# A nanobody against a cyanobacterial ribosomal protein N-acetylase

An arginine on a β-strand marked this site on the target, an acetyltransferase (ribosomal protein N-acetylase) from Cyanophyceae. Around it lay aliphatic side chains, loops with accessible backbone, and helical segments bearing aspartates and further arginines.

Target sequence: MLRLETTRMILRPMTLADSHDLLLVLSDPDAMKFYPQPFDDQMTKTWINCNRQRYRDHGFGLWALVLKKSGQVIGDCGLVLQEVNGVEMVELGFHVQRQLWGQGLATEAAQACCQYGFSQLKLKRLICLIHPQNLASRRVAEKIGMNLVAADTTWQDRKVCIYEMNCCQA

Starting sequence of the 114-residue nanobody: DVQLQESGGGLVQAGGSLRLSCAASGSISSFYVVGWWRQAPGKEREFVARIDGGDITNLADSVKGRFTISIDSAENTLALQMNRLKPEDTAVYYCFAGGLDDYWGQGTQVTVSS

Predicted structure:
């Protein structure tokens, strides 16, 4: 049973019982500013089921972030298989409830996912695909030690910058 | 396929106590999330209590200090101890177990009379 642990959180696979708490994150227009629209209840359930399919297909996906202190689900973080310019790459993704921003929670979760990806999944490289104006997410990528490798490019008809981190061999 | 069966519901006067139990056909320790939700007539199903990752508990604000959730590994059951019950606690209580798939019990009625 997958369980990643950080100082303040655990990361575990999503269930549909997480939909109410994840909706609080995914329906927030400010948190979802760089998505086509904030999520409603059905889109949130689809998000959960999509990640559950990723776990079955690849052994990873976005995981639920659970605060140890309160037991609250406060967002998601994990690893997503993406195709970038015809090449499969593993993207690090994260979403944290807006009320909890500025506490280093996304950075803490992202660091744990990177360590898991390199040491357990034996990945050689991780990327982030981030809208150039999403300064908060870019800060997280920089704090975990990723390097900016494309400052303003297009992926799937969306404007992104690309951050990359390579594994020093484990 | 996992089946969940609740028991322990019933009629109780305000201030009283009930203990709900949920038996699972599979090992409760194999689930990422186990817990209790409830639904009053004409309302949406709402969260009551859960255990995440086997050891992290979360209780709804409305039941904190009154309800306790626990796993009995020897009996392979999930329990909800409900103390100082209020008429507002009247609902059908559902056991939930989330793992590779999600499972719900059929529910047990709790009625708290004033």
């Amino acid at each position: 049973m997958l369980r990643l642990e950080t100082t303040r959180m655990i990361l575990r696979p999503m269930t549909l019982a997480d939909s109410h708490d994840l909706l609080l994150v995914l329906s927030d227009p400010d948190a979802m500013k760089f998505y086509p629209q904030p999520f409603d209840d059905q889109m949130t359930k689809t998000w959960i089921n999509c990640n559950r399919q990723r776990y079955r297909d690849h052994g990873f996906g976005l995981w639920a972030l659970v605060l140890k202190k309160s037991g609250q689900v406060i967002g998601d973080c994990g690893l997503v298989l993406q195709e970038v310019n015809g090449v499969e790459m593993v993207e690090l993704g994260f979403h944290v409830q807006r009320q909890l921003w500025g506490q280093g929670l996304a950075t803490e979760a992202a660091q744990a996912c990177c360590q898991y990806g390199f040491s357990q999944l034996k990945l050689k490289r991780l990327i982030c695909l981030i809208h150039p104006q999403n300064l908060a997410s870019r800060r997280v990528a920089e704090k975990i030690g990723m390097n900016l490798v494309a400052a303003d490019t297009t992926w799937q008809d969306r404007k992104v910058c690309i951050y990359e981190m390579n594994c020093c061999q484990a | 396929d996992v089946q969940l069966q609740e028991s322990g519901g019933g009629l109780v006067q305000a201030g009283g106590s009930l203990r709900l139990s949920c038996a699972a056909s599979g090992s409760i320790s194999s689930f990422y999330v186990v817990g209790w939700w409830r639904q009053a007539p004409g309302k949406e199903r709402e969260f009551v209590a859960r255990i995440d990752g086997g050891d992290i508990t979360n209780l709804a604000d409305s039941v904190k200090g009154r309800f306790t959730i626990s796993i009995d590994s020897a009996e392979n059951t999930l329990a909800l101890q409900m103390n100082r019950l209020k008429p507002e606690d009247t609902a059908v209580y559902y056991c939930f177990a989330g793992g590779l798939d999600d499972y719900w019990g059929q529910g047990t009625q709790v009625t708290v009379s004033s």

All structures and outcomes described here were predicted by computation, and none was tested experimentally. Residues are numbered sequentially along each chain, not by an antibody convention.

In the starting model, the binder's CDR1 lay against target Met1, Arg12, Pro13 and Thr15. CDR2 formed salt bridges with target Arg3, Arg12 and Asp21, while CDR3 engaged target Leu16 and Arg52. Each mutant was made from, and compared with, the best design so far, called the baseline.

## Leu100Ile

The Leu100Ile mutant was predicted to bind about as strongly as the starting design, which remained the baseline. Both residues hydrogen-bonded to target Arg52 through the CDR3 backbone, an interaction that need not depend on side-chain branching.

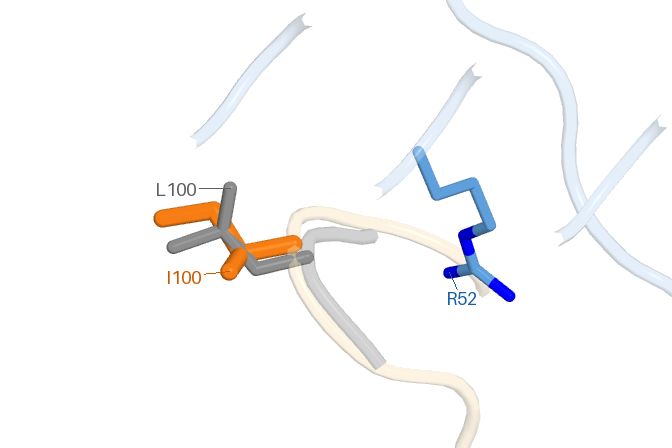
Leu100Ile beside target Arg52, with the old side chain in gray, the new one in orange and the target in blue. Dashes in these pictures mark polar contacts in a single prediction; the text counts only contacts that most of the models share.

## Arg50Tyr

Predicted affinity for Arg50Tyr was severely compromised, and arginine was retained. In CDR2, Arg50 had formed a salt bridge with target Asp21, despite the nearby positive charge of target Arg12. Tyrosine preserved a hydrogen bond to the target's Gly71 backbone but could not replace the ion pair. Binder Val33 also lost its packing against target Arg12 and Thr15, and binder Gly53 its backbone bond to target Arg3, suggesting that the arginine helped seat the neighboring surface.

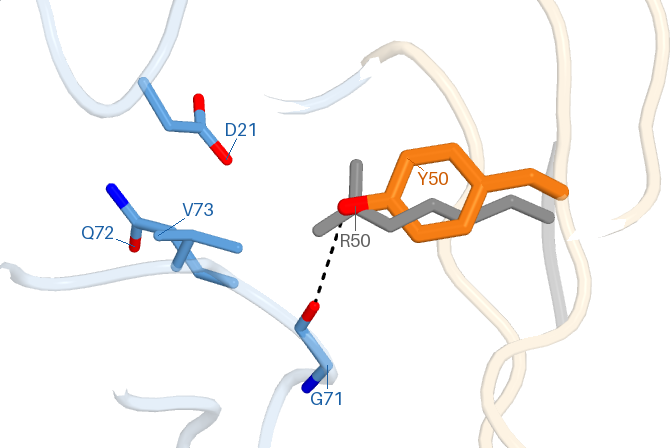
Arg50Tyr with target Asp21, Gly71, Gln72 and Val73.

## Tyr32Phe

On this target, Tyr32Phe was a probable wash and was set aside. Either CDR1 ring rested against target Met1 and Pro13, so the hydroxyl appeared dispensable. Binder Val33 lost contact with target Thr15 at no evident cost.

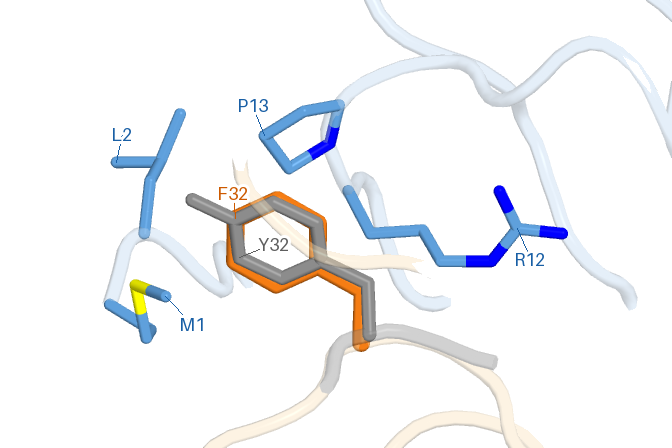
Tyr32Phe with target Met1, Leu2, Arg12 and Pro13.

## Val33Gln

With Val33Gln introduced, the computed affinity rose, and this mutant became the baseline. Valine in CDR1 had offered only nonpolar contact to target Arg12 and Thr15. Glutamine still lay against Arg12 but now hydrogen-bonded to target Thr15 and Asp18. Its longer reach and terminal amide probably satisfied polar groups that valine could not.

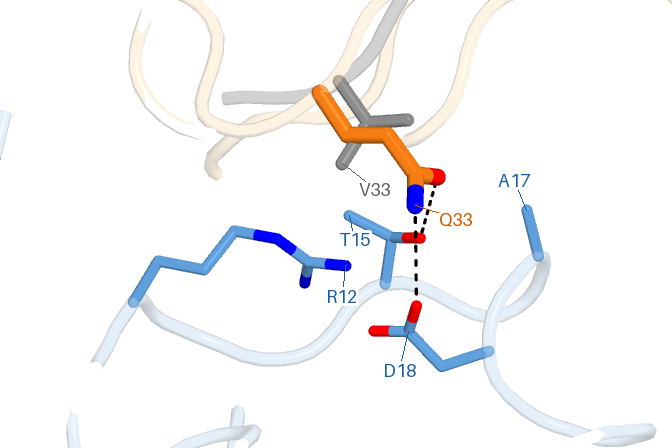
Val33Gln with target Arg12, Thr15, Ala17 and Asp18.

## Asp52Asn

When Asp52Asn was made in the binder, predicted binding went up, and the substitution joined Val33Gln in the baseline. The CDR2 aspartate had touched target Arg12 and Val66 and formed a salt bridge with the arginine. Asparagine kept the packing, replaced the bridge with a hydrogen bond, and also bonded to the target's Gly71 backbone.

Its neighbors changed partners. Binder Arg50 and Asn58 gave up their hydrogen bonds to Gly71, with Arg50 gaining a salt bridge to target Asp18 and Asn58 a bond to the backbone of target Ser70. A neutral group may have been cheaper to desolvate beside a valine, since a salt bridge does not always repay the cost of burying a charge.

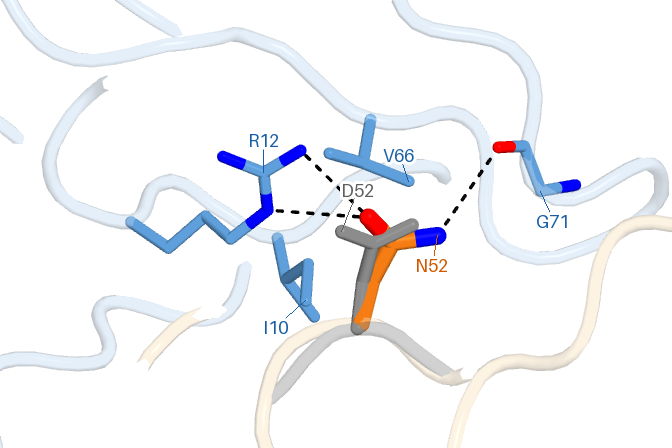
Asp52Asn with target Ile10, Arg12, Val66 and Gly71.

## Gly54Ser

Calculations indicated that Gly54Ser was neutral toward complex formation, so it was not adopted. The CDR2 glycine had only grazed target Met1, and serine found no lasting partner.

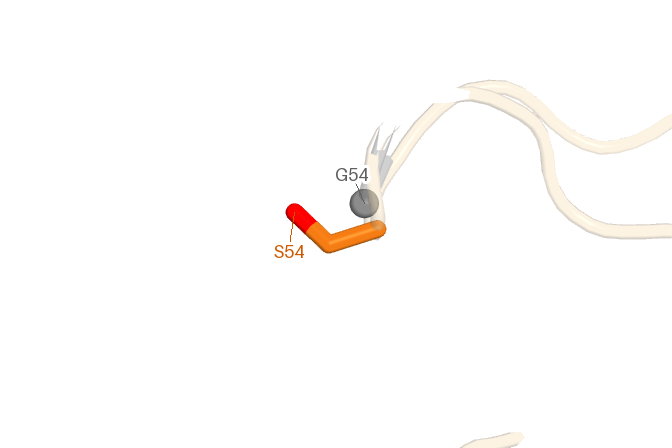
Gly54Ser, with no target residue near enough to be drawn.

## Ser29Lys

The Ser29Lys mutant was expected to bind about as well as the baseline, which stood. Both CDR1 side chains merely brushed target Met1, and the added charge formed no ion pair with the target.

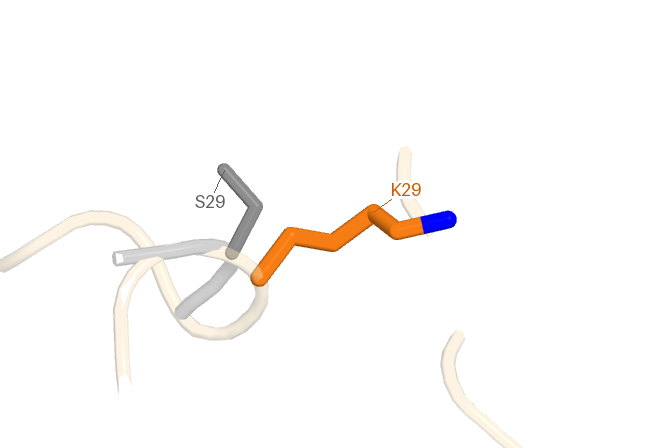
Ser29Lys, with no target residue within drawing range.

## Gly99Asp

Modelled affinity for Gly99Asp was essentially unaltered, and glycine stayed. The hydrogen bond from this part of the CDR3 backbone to target Arg52 persisted. Binder Leu100 gained packing against target Tyr55 and Arg56 and a backbone hydrogen bond to the latter, but why these brought no benefit was unclear.

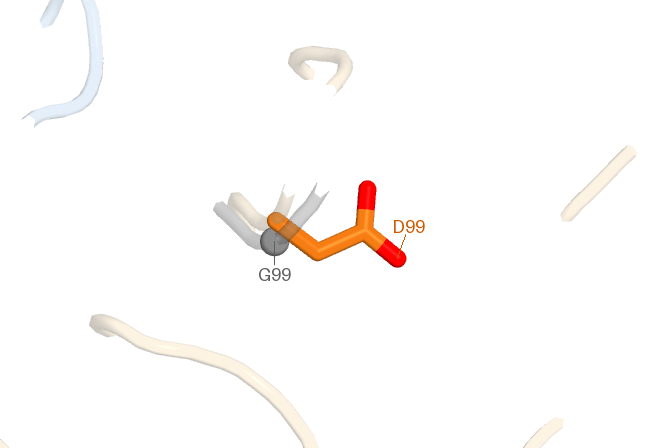
Gly99Asp, with no target residue close enough to appear.

## Asp102Tyr

Asp102Tyr was a probable impairment, and a large one, so it was discarded. The CDR3 aspartate had combined a salt bridge to target Arg52 with a hydrogen bond to the backbone of target Leu16. The mutant could not be placed reliably on the target, leaving its contacts unknown. A bulky, neutral ring was presumably a poor replacement for a compact carboxylate serving both partners.

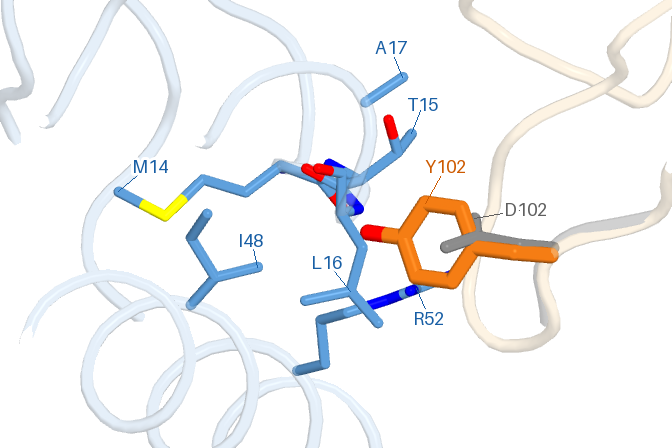
Asp102Tyr laid onto the baseline pose, with target Met14, Thr15, Leu16, Ala17, Ile48 and Arg52.

## Leu100Asp

With Leu100Asp introduced, predicted affinity held steady, and the baseline was kept. The backbone bond to target Arg52 again survived. That leucine, isoleucine and aspartate performed alike suggested that this position contributed chiefly through its main chain.

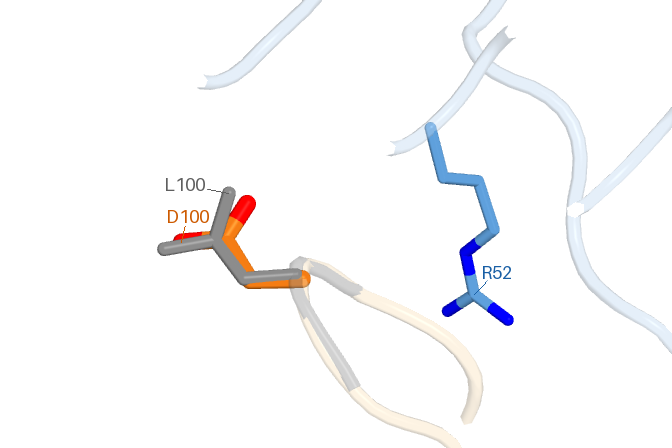
Leu100Asp beside target Arg52.

## Asn52Leu

When Asn52Leu was made in the binder, computed binding dropped sharply, and asparagine was retained. No dependable bound arrangement emerged for the mutant. Leucine is close to asparagine in size, but its side chain could not supply the hydrogen bonds to target Arg12 and Gly71. Despite the adjacent target Val66, the position apparently required polarity.

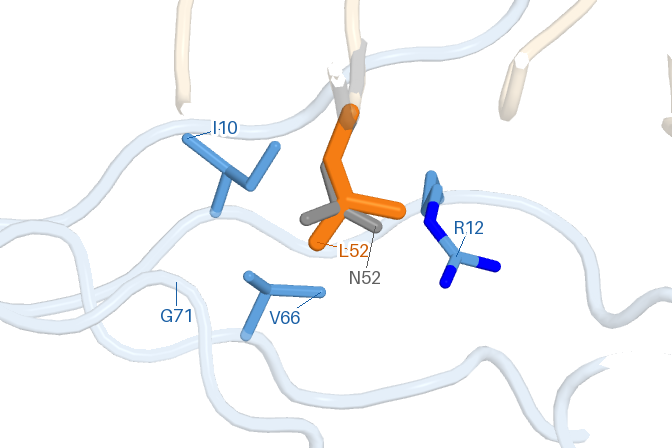
Asn52Leu laid onto the baseline pose, with target Ile10, Arg12, Val66 and Gly71.

## Asn52Ser

According to the calculations, Asn52Ser neither favored nor disfavored complex formation, and the baseline was unchanged. Serine kept the hydrogen bond to target Arg12 and the packing against Arg12 and Val66, but lacked the bond to target Gly71. That bond therefore seemed inessential. A preference for a small, uncharged partner able to hydrogen-bond to Arg12 fitted aspartate, asparagine, leucine and serine alike.

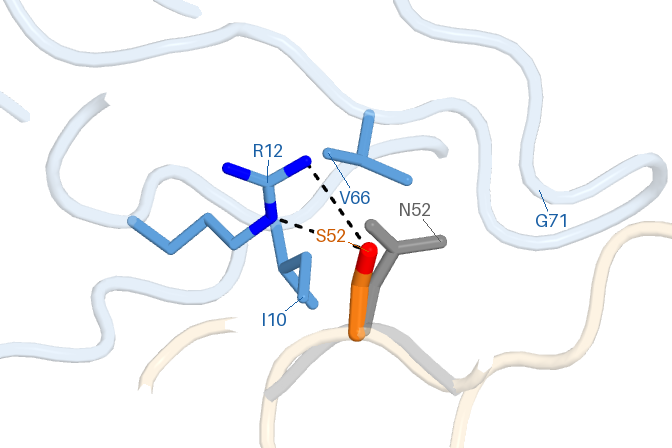
Asn52Ser with target Ile10, Arg12, Val66 and Gly71.

## Asn58Gln

The Asn58Gln mutant was predicted to bind about as tightly as the baseline and was not carried forward. The longer CDR2 amide still rested on target Gly71 but lost the hydrogen bond to the backbone of target Ser70, which was apparently worth little.

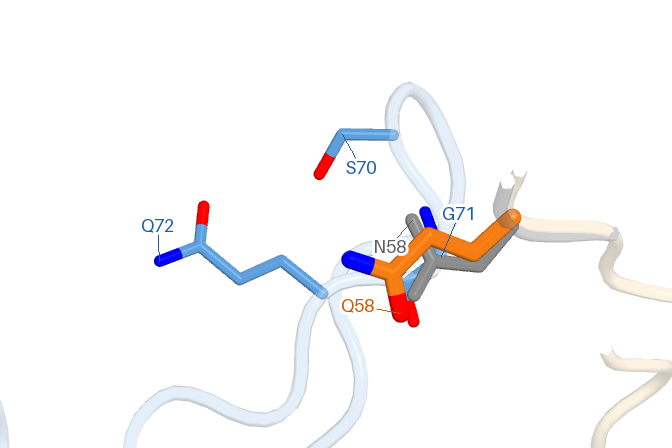
Asn58Gln with target Ser70, Gly71 and Gln72.

## Gln33Arg

Computed affinity for Gln33Arg was heavily compromised, and glutamine stayed. The mutant's placement was too uncertain to assign contacts. Arginine probably forfeited glutamine's fit to target Thr15 and Asp18 while bringing bulk and positive charge against target Arg12. A nearby aspartate was thus no guarantee that a cation would be accepted.

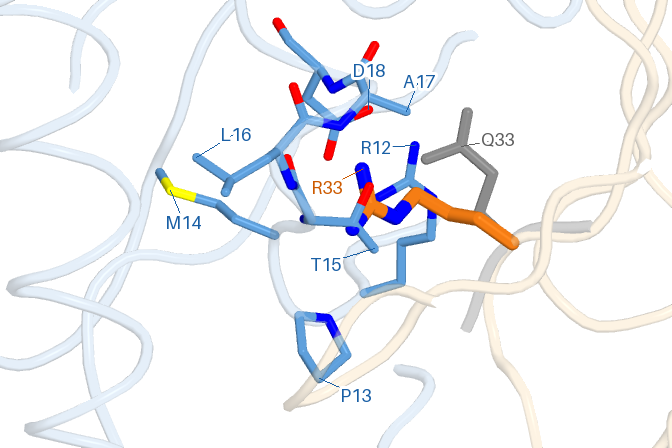
Gln33Arg laid onto the baseline pose, with target residues Arg12 through Asp18.

## Gly53Arg

On this target, Gly53Arg was a probable major impairment and was rejected. The CDR2 backbone still bonded to target Arg3, and the new side chain reached target Met1, but binder Asn52 lost its packing against target Arg12. These modest changes did not fully explain the result. Repulsion from the target's arginines, or the loss of glycine's conformational freedom, may have contributed.

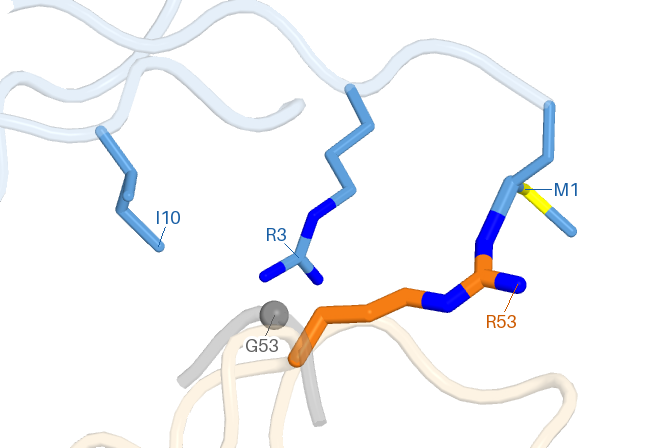
Gly53Arg with target Met1, Arg3 and Ile10.

## Ser30Asp

With Ser30Asp introduced, modelled affinity stayed about level, and serine was kept. Either residue at this peripheral CDR1 position made only glancing contact with target Met1.

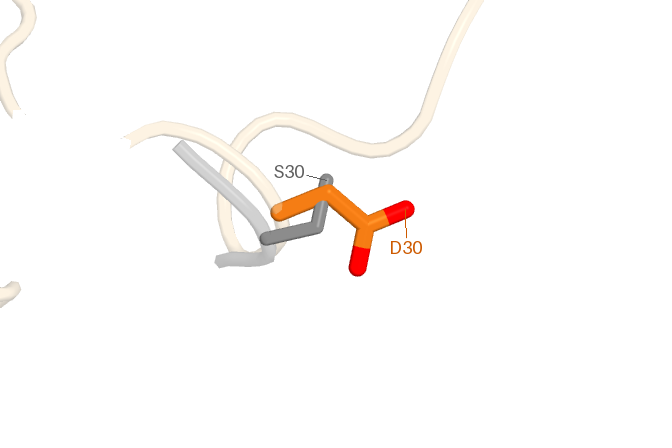
Ser30Asp, with no target residue near enough to be shown.

## The final design: Val33Gln/Asp52Asn

The best design overall was Val33Gln/Asp52Asn. It was predicted to be far better than the starting nanobody, and its interface was modelled with confidence.

Final sequence: DVQLQESGGGLVQAGGSLRLSCAASGSISSFYQVGWWRQAPGKEREFVARINGGDITNLADSVKGRFTISIDSAENTLALQMNRLKPEDTAVYYCFAGGLDDYWGQGTQVTVSS

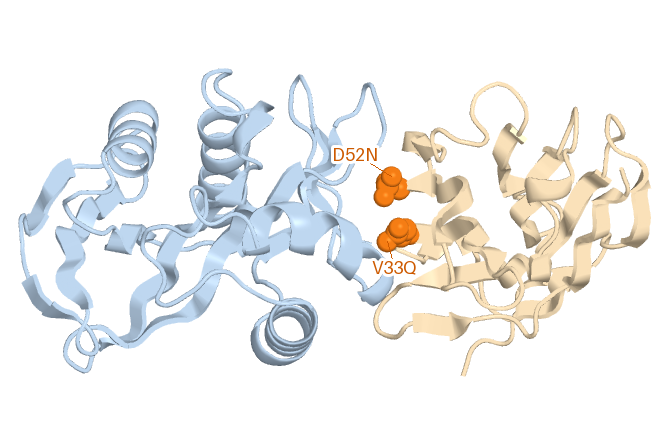
The whole final complex, with the target in pale blue, the binder in pale orange and the Val33Gln/Asp52Asn side chains as orange spheres.

## What the target asked of a binder

The predictions favored neutral hydrogen-bonding side chains around target Arg12: glutamine at binder position 33, reaching target Thr15 and Asp18, and asparagine or serine at binder position 52. They favored charge at binder Arg50, paired with target Asp18 and Asp21, and at binder Asp102, paired with target Arg52. Glycine was preferred to arginine at binder position 53, and either tyrosine or phenylalanine served at position 32.

Other contacts persisted but were never probed. Binder Trp37 and Phe96 covered target Ala17, binder Ile56 lay against target Ile10 and Lys68, and binder Asp55 paired with target Arg3. Binder positions 29, 30, 54, 58, 99 and 100 tolerated the substitutions tried, without gain.

The predictions argued against arginine at binder positions 33 and 53, a hydrophobic side chain such as leucine at position 52, and trading the salt bridges of positions 50 or 102 for a tyrosine ring.